Interviewer: The target is an EthD domain-containing protein, or possibly one domain of it.

Its sequence is: MIKVSVMYPNAQGVSFDHDYYKTTHMPLVKSKMGNALHHYTVDKGLAGGAGDAPAFVAMGHLLVDSVEAFQAAFGPHAKEIMADIPNYTNASPVIVISEVTVEKG

The starting binder is this nanobody: ELQLVESGGGLVQAGGSLTVSCAASGRTFNFYYEGWSRQAPGKERELVAVINFFEMTKYADTVKGRFTISRDNAKNTLYLQMNSLKPEDTAMYYCAASTELTLEFDYWGQGTQVTVSG

Computed backbone of the complex, before any changes:
Amino acid sequence: MIKVSVMYPNAQGVSFDHDYYKTTHMPLVKSKMGNALHHYTVDKGLAGGAGDAPAFVAMGHLLVDSVEAFQAAFGPHAKEIMADIPNYTNASPVIVISEVTVEKG
Amino acid sequence: ELQLVESGGGLVQAGGSLTVSCAASGRTFNFYYEGWSRQAPGKERELVAVINFFEMTKYADTVKGRFTISRDNAKNTLYLQMNSLKPEDTAMYYCAASTELTLEFDYWGQGTQVTVSG
Repeated sequence: MIKVSVMYPNAQGVSFDHDYYKTTHMPLVKSKMGNALHHYTVDKGLAGGAGDAPAFVAMGHLLVDSVEAFQAAFGPHAKEIMADIPNYTNASPVIVISEVTVEKG
Repeated sequence: ELQLVESGGGLVQAGGSLTVSCAASGRTFNFYYEGWSRQAPGKERELVAVINFFEMTKYADTVKGRFTISRDNAKNTLYLQMNSLKPEDTAMYYCAASTELTLEFDYWGQGTQVTVSG
């Protein structure tokens, strides 16, 4: 199981349309990836750990079986998905691909 | 067998433009990273541009603002648009790809020569 974390930095001049992101963009991602996308979260940044502004205004986390499964599902739609970003933000995402080594409820 | 074949090299005058292409052939595949490296005579191979499967790009400082990498996934073709060419850009240009999450490319083309005169 891997997680793709798409995180939008909180910086001066950044705008972010959280409603579009959660109601239009992320459903588009799920629609294109289909059953390969097991689970996703759409996060709104609340605060930094020291009481400061959050480092990220928003995040999307995608859980998929493997990097190969992610690339096969996402790759054919990458241009369309990434081209939708300006419709909700002027920020450039920071992307991290992680192996989920432990998951506990 | 996966093969990367570059084309579009040639002689161009300084200040001119040139596009080189890289066609991937063989088995169906997905690359995590694709890129262009170059090697001038007597110099080490230099990574010039890279694109990942999120369509995010990075460039060597020596070519930023002048070169643009792009990919046509339907044609399995990688491009390097080179503008404002300088004699220092003269090199053999190699297409490269990685099927792993690393910039240690495991597939390389034969190269295409770009010569910038003047």

Where is the site?

Designer: It spans a helical stretch of the target, from V67 to M82, and neighbouring strands bearing V4, I95 and I97. Numbering is sequential along each chain, with no antibody scheme. Every structure and binding outcome here is computed, with nothing measured.

Interviewer: Evaluate F29N+F31Q: better binder, worse, or equivalent?

Designer: In the binder's CDR1 loop, F29 has no stable contact, while F31 makes a backbone hydrogen bond to target Q71. The prediction is a better binder, now the best design so far. Q31 keeps the bond and N29 grazes target Q71. Polar side chains may suit these positions because neither ring packed against the target.

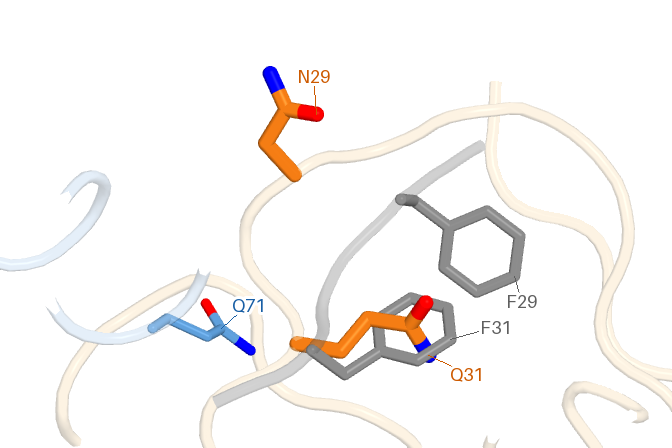
F29N+F31Q near target Q71, with old side chains gray, new ones orange and target residues blue. Throughout, dashed lines are the polar contacts of just the one model drawn; the description keeps to bonds found in a majority of the models.

Interviewer: How does predicted affinity change with N30Y+F53Y?

Designer: N30 brushes target E68 and Q71; F53, in CDR2, rests against target F70, Q71 and I97. Predicted affinity falls. Y30 now leans on target Q71, which Y53 leaves. The added hydroxyl at 53 may suit its hydrophobic surroundings poorly.

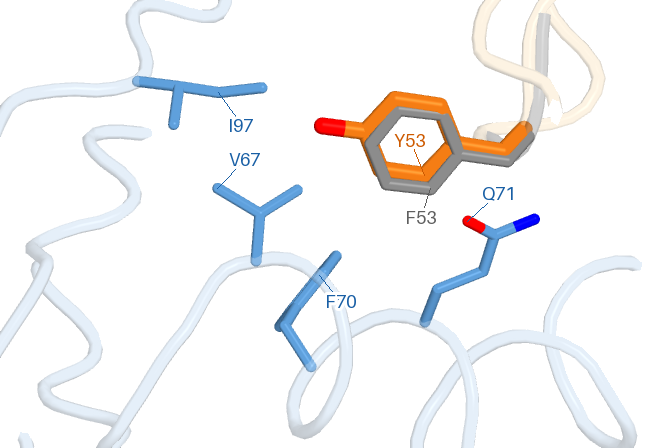
F53Y beside target V67, F70, Q71 and I97.

Interviewer: Would N30R+F54V make binding worse or better?

Designer: N30 makes only light contact, whereas CDR2's F54 nestles among target V4, F70, F74, I95 and I97. Far worse, by prediction. No reliable binding arrangement emerges. Valine is probably too small for that hydrophobic pocket, though the arginine could contribute.

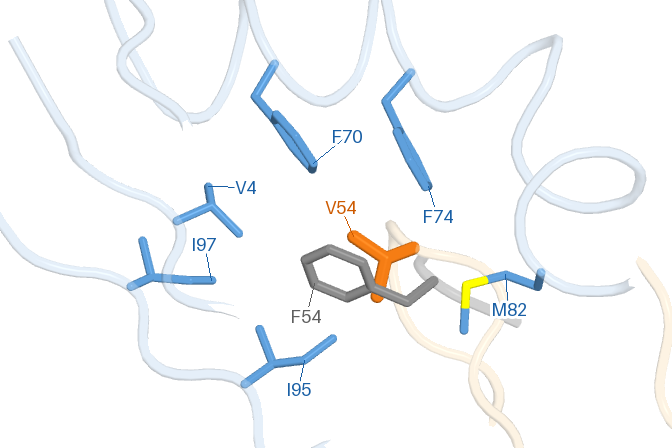
F54V with target V4, F70, F74, M82, I95 and I97.

Interviewer: Summarise the binding consequence of N29D+Q31S.

Designer: N29 grazes target Q71, and Q31 has the backbone bond to it. Predicted binding is essentially unaltered, so neither mutation is kept. Both new residues form backbone hydrogen bonds to target Q71, suggesting little dependence on these side chains.

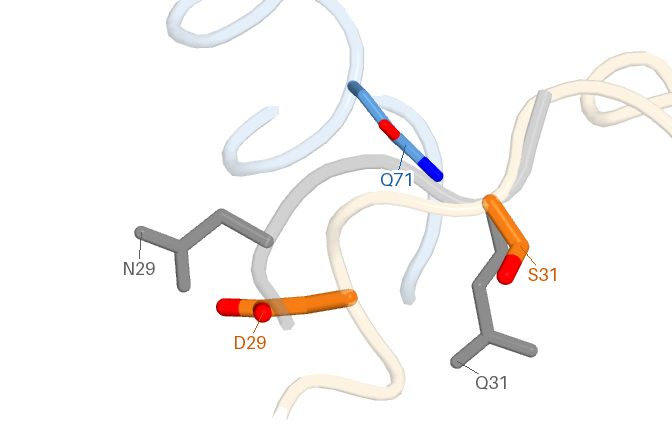
N29D+Q31S beside target Q71.

Interviewer: Is N30H+F53V good or bad news for binding?

Designer: N30 skims target E68 and Q71; F53 meets target F70, Q71 and I97. Bad news: modelled binding suffers. H30 lies against target E68, but V53 retains only Q71, perhaps being too short to reach the hydrophobic residues.

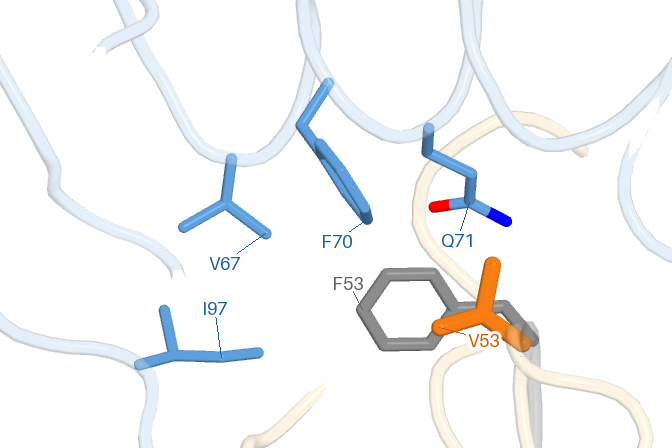
F53V with target V67, F70, Q71 and I97.

Interviewer: Is Y32R+E55W better, worse, or equivalent?

Designer: CDR1's Y32 lies against target V67 and Q71, and CDR2's E55 against target A78 and K79. A worse binder is predicted. R32 keeps target V67 and forms a salt bridge with E68, while W55 adds target M82. However, the binder's framework R71 loses its backbone hydrogen bond to target K79, so the bulky tryptophan may disturb that edge.

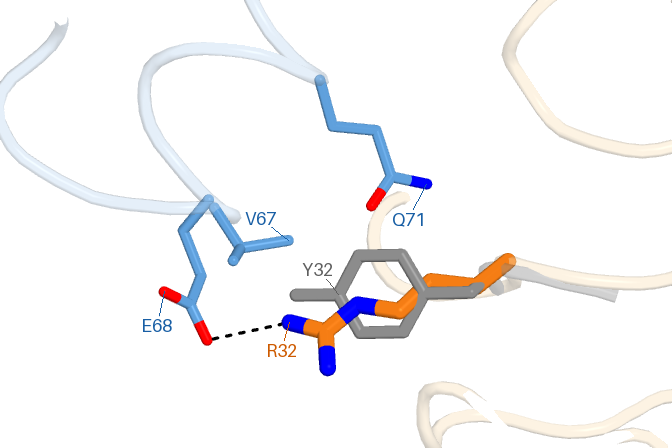
Y32R beside target V67, E68 and Q71.

Interviewer: Describe the affinity change with N30S+F53L+M56Q+L103G.

Designer: N30 and F53 sit as before, CDR2's M56 touches target M82 and I95, and CDR3's L103 has no lasting contact. Predicted affinity holds about steady, and the variant is set aside. S30 makes a backbone hydrogen bond to target Q71, L53 touches only that residue, Q56 bonds to target P93's backbone, and G103 stays clear. New polar bonds may offset lost hydrophobic packing.

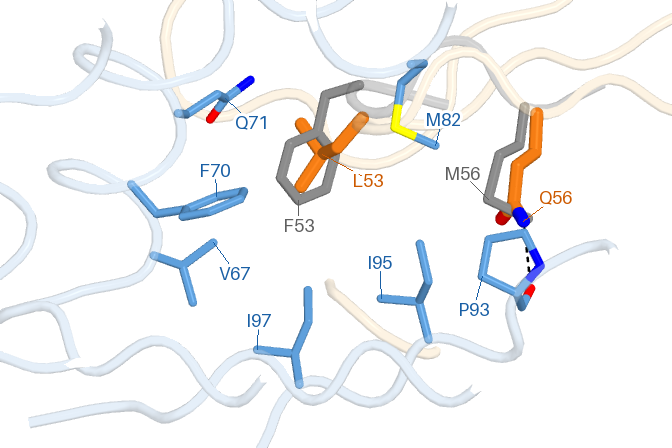
F53L+M56Q with target V67, F70, Q71, M82, P93, I95 and I97.

Interviewer: Hypothetically, would N30S+E104R bind worse or better?

Designer: N30 brushes target E68 and Q71, while CDR3's E104 has no regular partner. Neither, to judge by the prediction, so the best design so far stands. S30 hydrogen-bonds to target Q71, and R104 remains unengaged, which may explain why reversing its charge is tolerated.

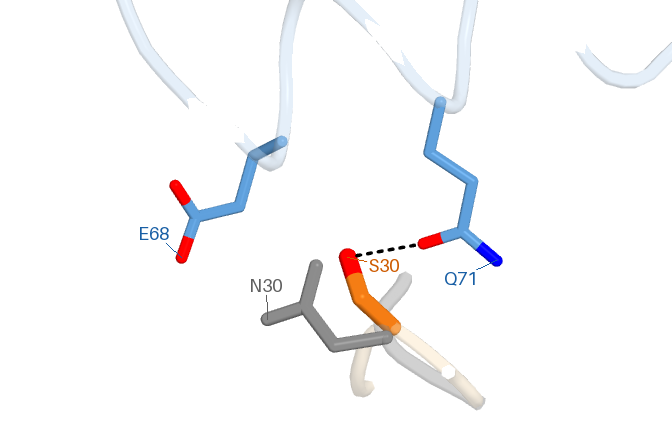
N30S near target E68 and Q71.

Interviewer: Sum up what Y32L+F53R does to binding.

Designer: Y32 covers target V67 and Q71, and F53 covers target F70, Q71 and I97. Greatly reduced binding is predicted. The nanobody cannot be placed with confidence. Putting a charge against hydrophobic residues is a plausible cause, though losing the tyrosine may also matter.

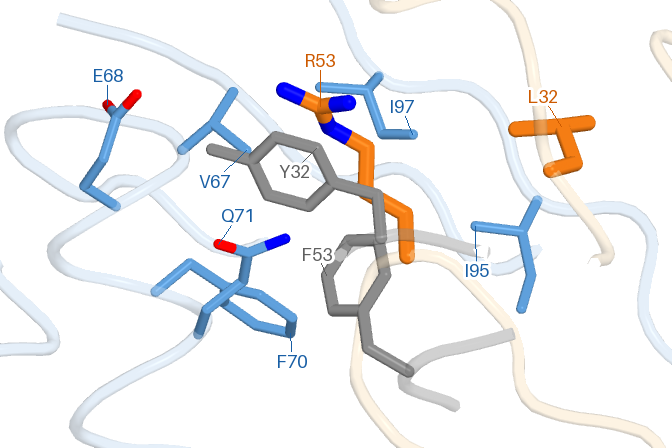
Y32L+F53R with target V67, E68, F70, Q71, I95 and I97.

Interviewer: What's the news on F53V+F54W?

Designer: F53 contacts target F70, Q71 and I97, next to F54 in the pocket. Bad news: predicted binding suffers greatly. V53 keeps only target Q71, and W54 trades target V4 for M82, although N29 gains target A72. Tryptophan may fit the pocket poorly, but the valine is also suspect.

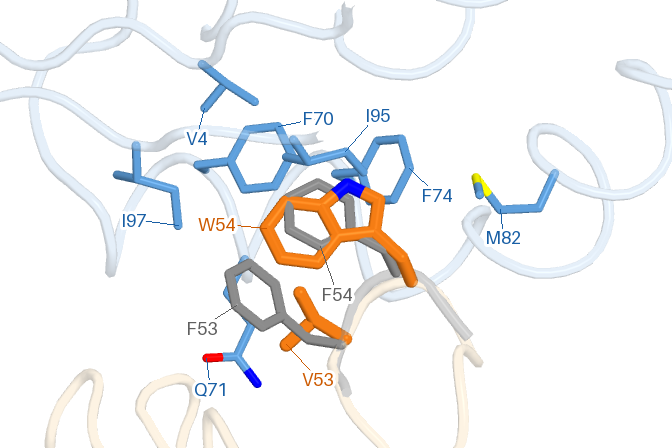
F53V+F54W among target V4, F70, Q71, F74, M82, I95 and I97.

Interviewer: Evaluate F53L+E100K: better, worse, or equivalent?

Designer: F53 has those same partners, and CDR3's E100 has no stable one. A better binder is predicted, and it becomes the best design so far. L53 rests on target F70, N29 gains target A72, and K100 makes no lasting contact. These contacts don't clearly explain the gain, and neither mutation can take sole credit.

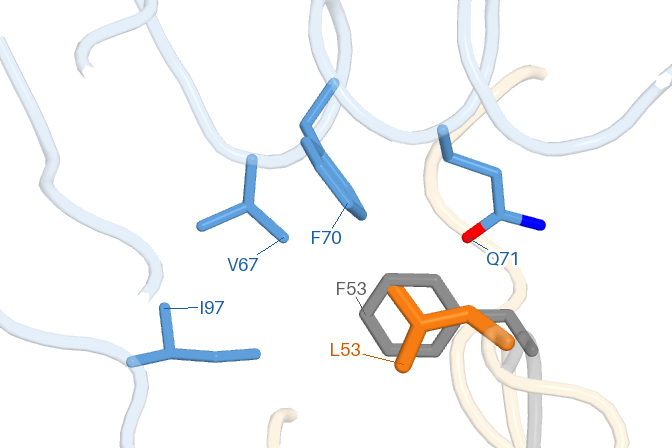
F53L beside target V67, F70, Q71 and I97.

Interviewer: What happens to predicted affinity with N30T+Y32R?

Designer: N30 now leans on target E68, while Y32 touches target V67 and Q71 and hydrogen-bonds to E68's backbone. Predicted affinity holds roughly steady, so nothing carries forward. T30 grazes target Q71, and R32 keeps target V67 and forms a salt bridge with E68, perhaps compensating for the tyrosine. Binder N29 and L53 shift from target A72 and F70 to Q71.

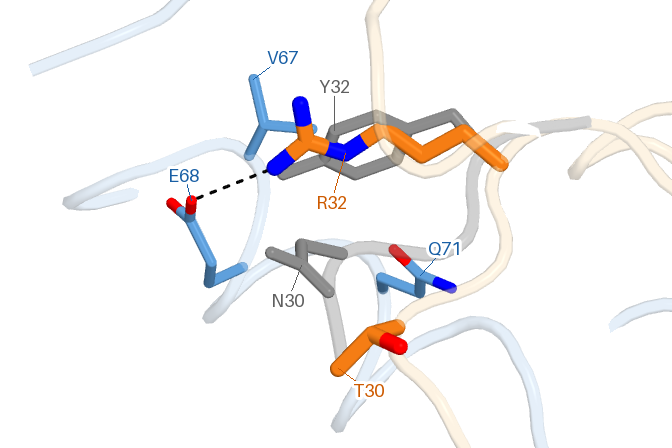
N30T+Y32R near target V67, E68 and Q71.

Interviewer: Would R27S+F54D make it worse or better?

Designer: CDR1's R27 just reaches target Q71, and F54 fills the hydrophobic pocket. Far worse, the prediction says. No dependable complex emerges, probably because burying a small, charged aspartate there is costly.

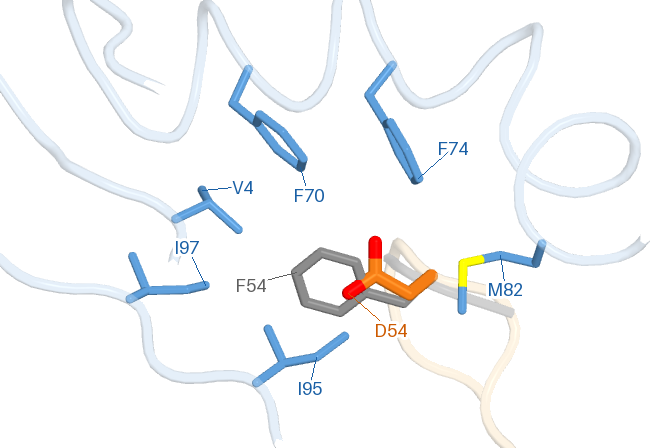
F54D, with the variant laid onto the earlier design's pose, among target V4, F70, F74, M82, I95 and I97.

Interviewer: Summarise the consequence of R27L+E55R.

Designer: R27 skims target Q71, and E55 lies along target A78 and K79. Reduced binding is expected. L27 has no stable contact, and R55 keeps only target A78. Binder M56 loses target I95, and binder R71 loses its bond to target K79. Arginine may repel that lysine or, like tryptophan, crowd this edge.

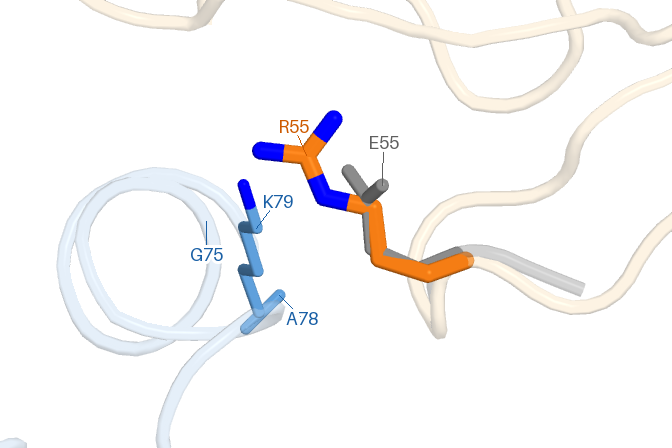
E55R beside target G75, A78 and K79.

Interviewer: Is Q31Y+F54W good or bad news?

Designer: Q31 has its backbone bond to target Q71, and F54 occupies the pocket. Bad news: computed binding drops sharply. Y31 preserves the bond, W54 again exchanges target V4 for M82, and N29 loses target A72. The repeat suggests that tryptophan is too bulky to sit as phenylalanine does.

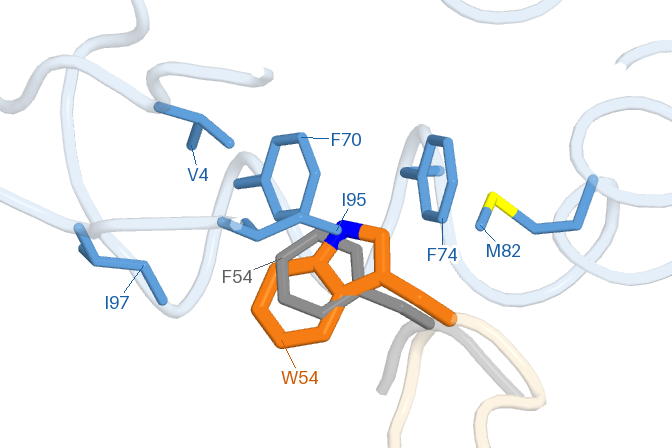
F54W among target V4, F70, F74, M82, I95 and I97.

Interviewer: Is N30D+E34M+M56Q+T102N better, worse, or equivalent?

Designer: N30 touches target E68 and M56 touches target I95; CDR1's E34 and CDR3's T102 lack steady partners. The prediction is a better binder, making this the best design so far. D30 grazes target Q71, Q56 brushes target P93 and I95, and L53 gains target I97. M34 and N102 remain unengaged. The added packing may help, but no single mutation is isolated.

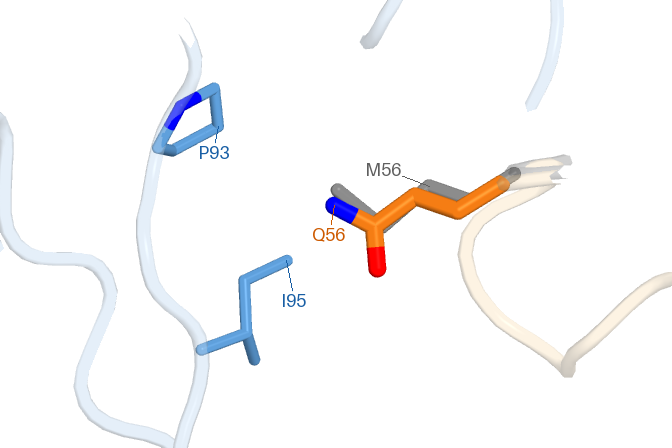
M56Q near target P93 and I95.

Interviewer: Describe the affinity change with Y32H+L53F.

Designer: Y32 meets target V67, Q71 and the backbone of E68, while L53 rests on target F70 and I97. Predicted affinity falls steeply. H32 keeps target V67 and hydrogen-bonds to Q71 but loses the E68 bond. F53 moves to target Q71, F74 and G75, and N29 leaves target A72. Both loops may be seated less well.

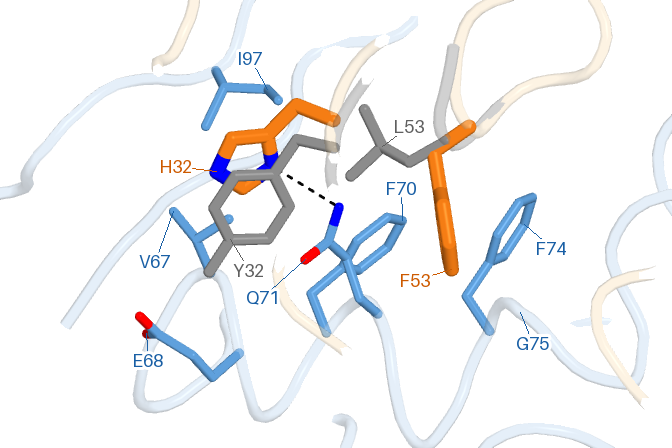
Y32H+L53F with target V67, E68, F70, Q71, F74, G75 and I97.

Interviewer: Which design is best overall?

Designer: The one carrying F29N+N30D+F31Q+E34M+F53L+M56Q+E100K+T102N. It is predicted to bind far better than the start, with a confidently modelled interface.

Its sequence is: ELQLVESGGGLVQAGGSLTVSCAASGRTNDQYYMGWSRQAPGKERELVAVINLFEQTKYADTVKGRFTISRDNAKNTLYLQMNSLKPEDTAMYYCAASTKLNLEFDYWGQGTQVTVSG

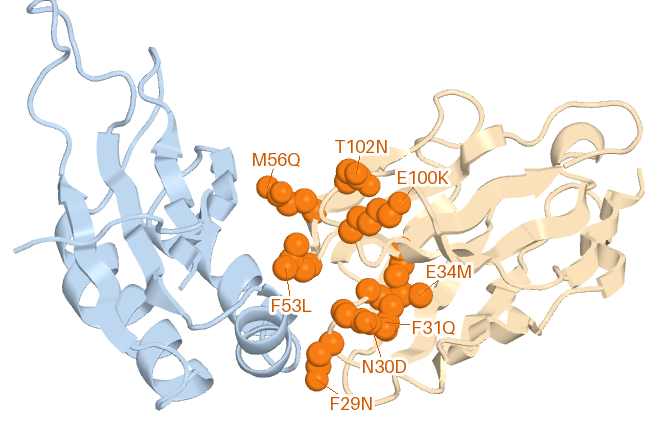
The final complex, with the target pale blue, the binder pale orange and side chains that differ from the start as orange spheres.

Interviewer: What does this target want from a binder?

Designer: Above all, the predictions favor phenylalanine at binder position 54, among target V4, F70, F74, I95 and I97. Every variant with valine, aspartate or tryptophan there fares far worse, though each carries another mutation. At 53 they favor leucine against target F70 and I97, in the final design's context, and disfavor variants bearing valine, tyrosine or arginine.

Around that core, they favor binder Y32 against target V67, E68 and Q71. Arginine can be tolerated there, while the leucine and histidine variants do badly. Binder E55 is best kept beside target K79, avoiding bulky or positive replacements and preserving binder R71's backbone bond. Binder L101 adds packing against target V67 and I97, and framework N73 bonds to target G75's backbone.

Finally, binder positions 29 to 31 accept several small or medium polar side chains, with a backbone bond from 31 to target Q71. The predictions favor that adaptable polar rim around a closely fitted hydrophobic centre.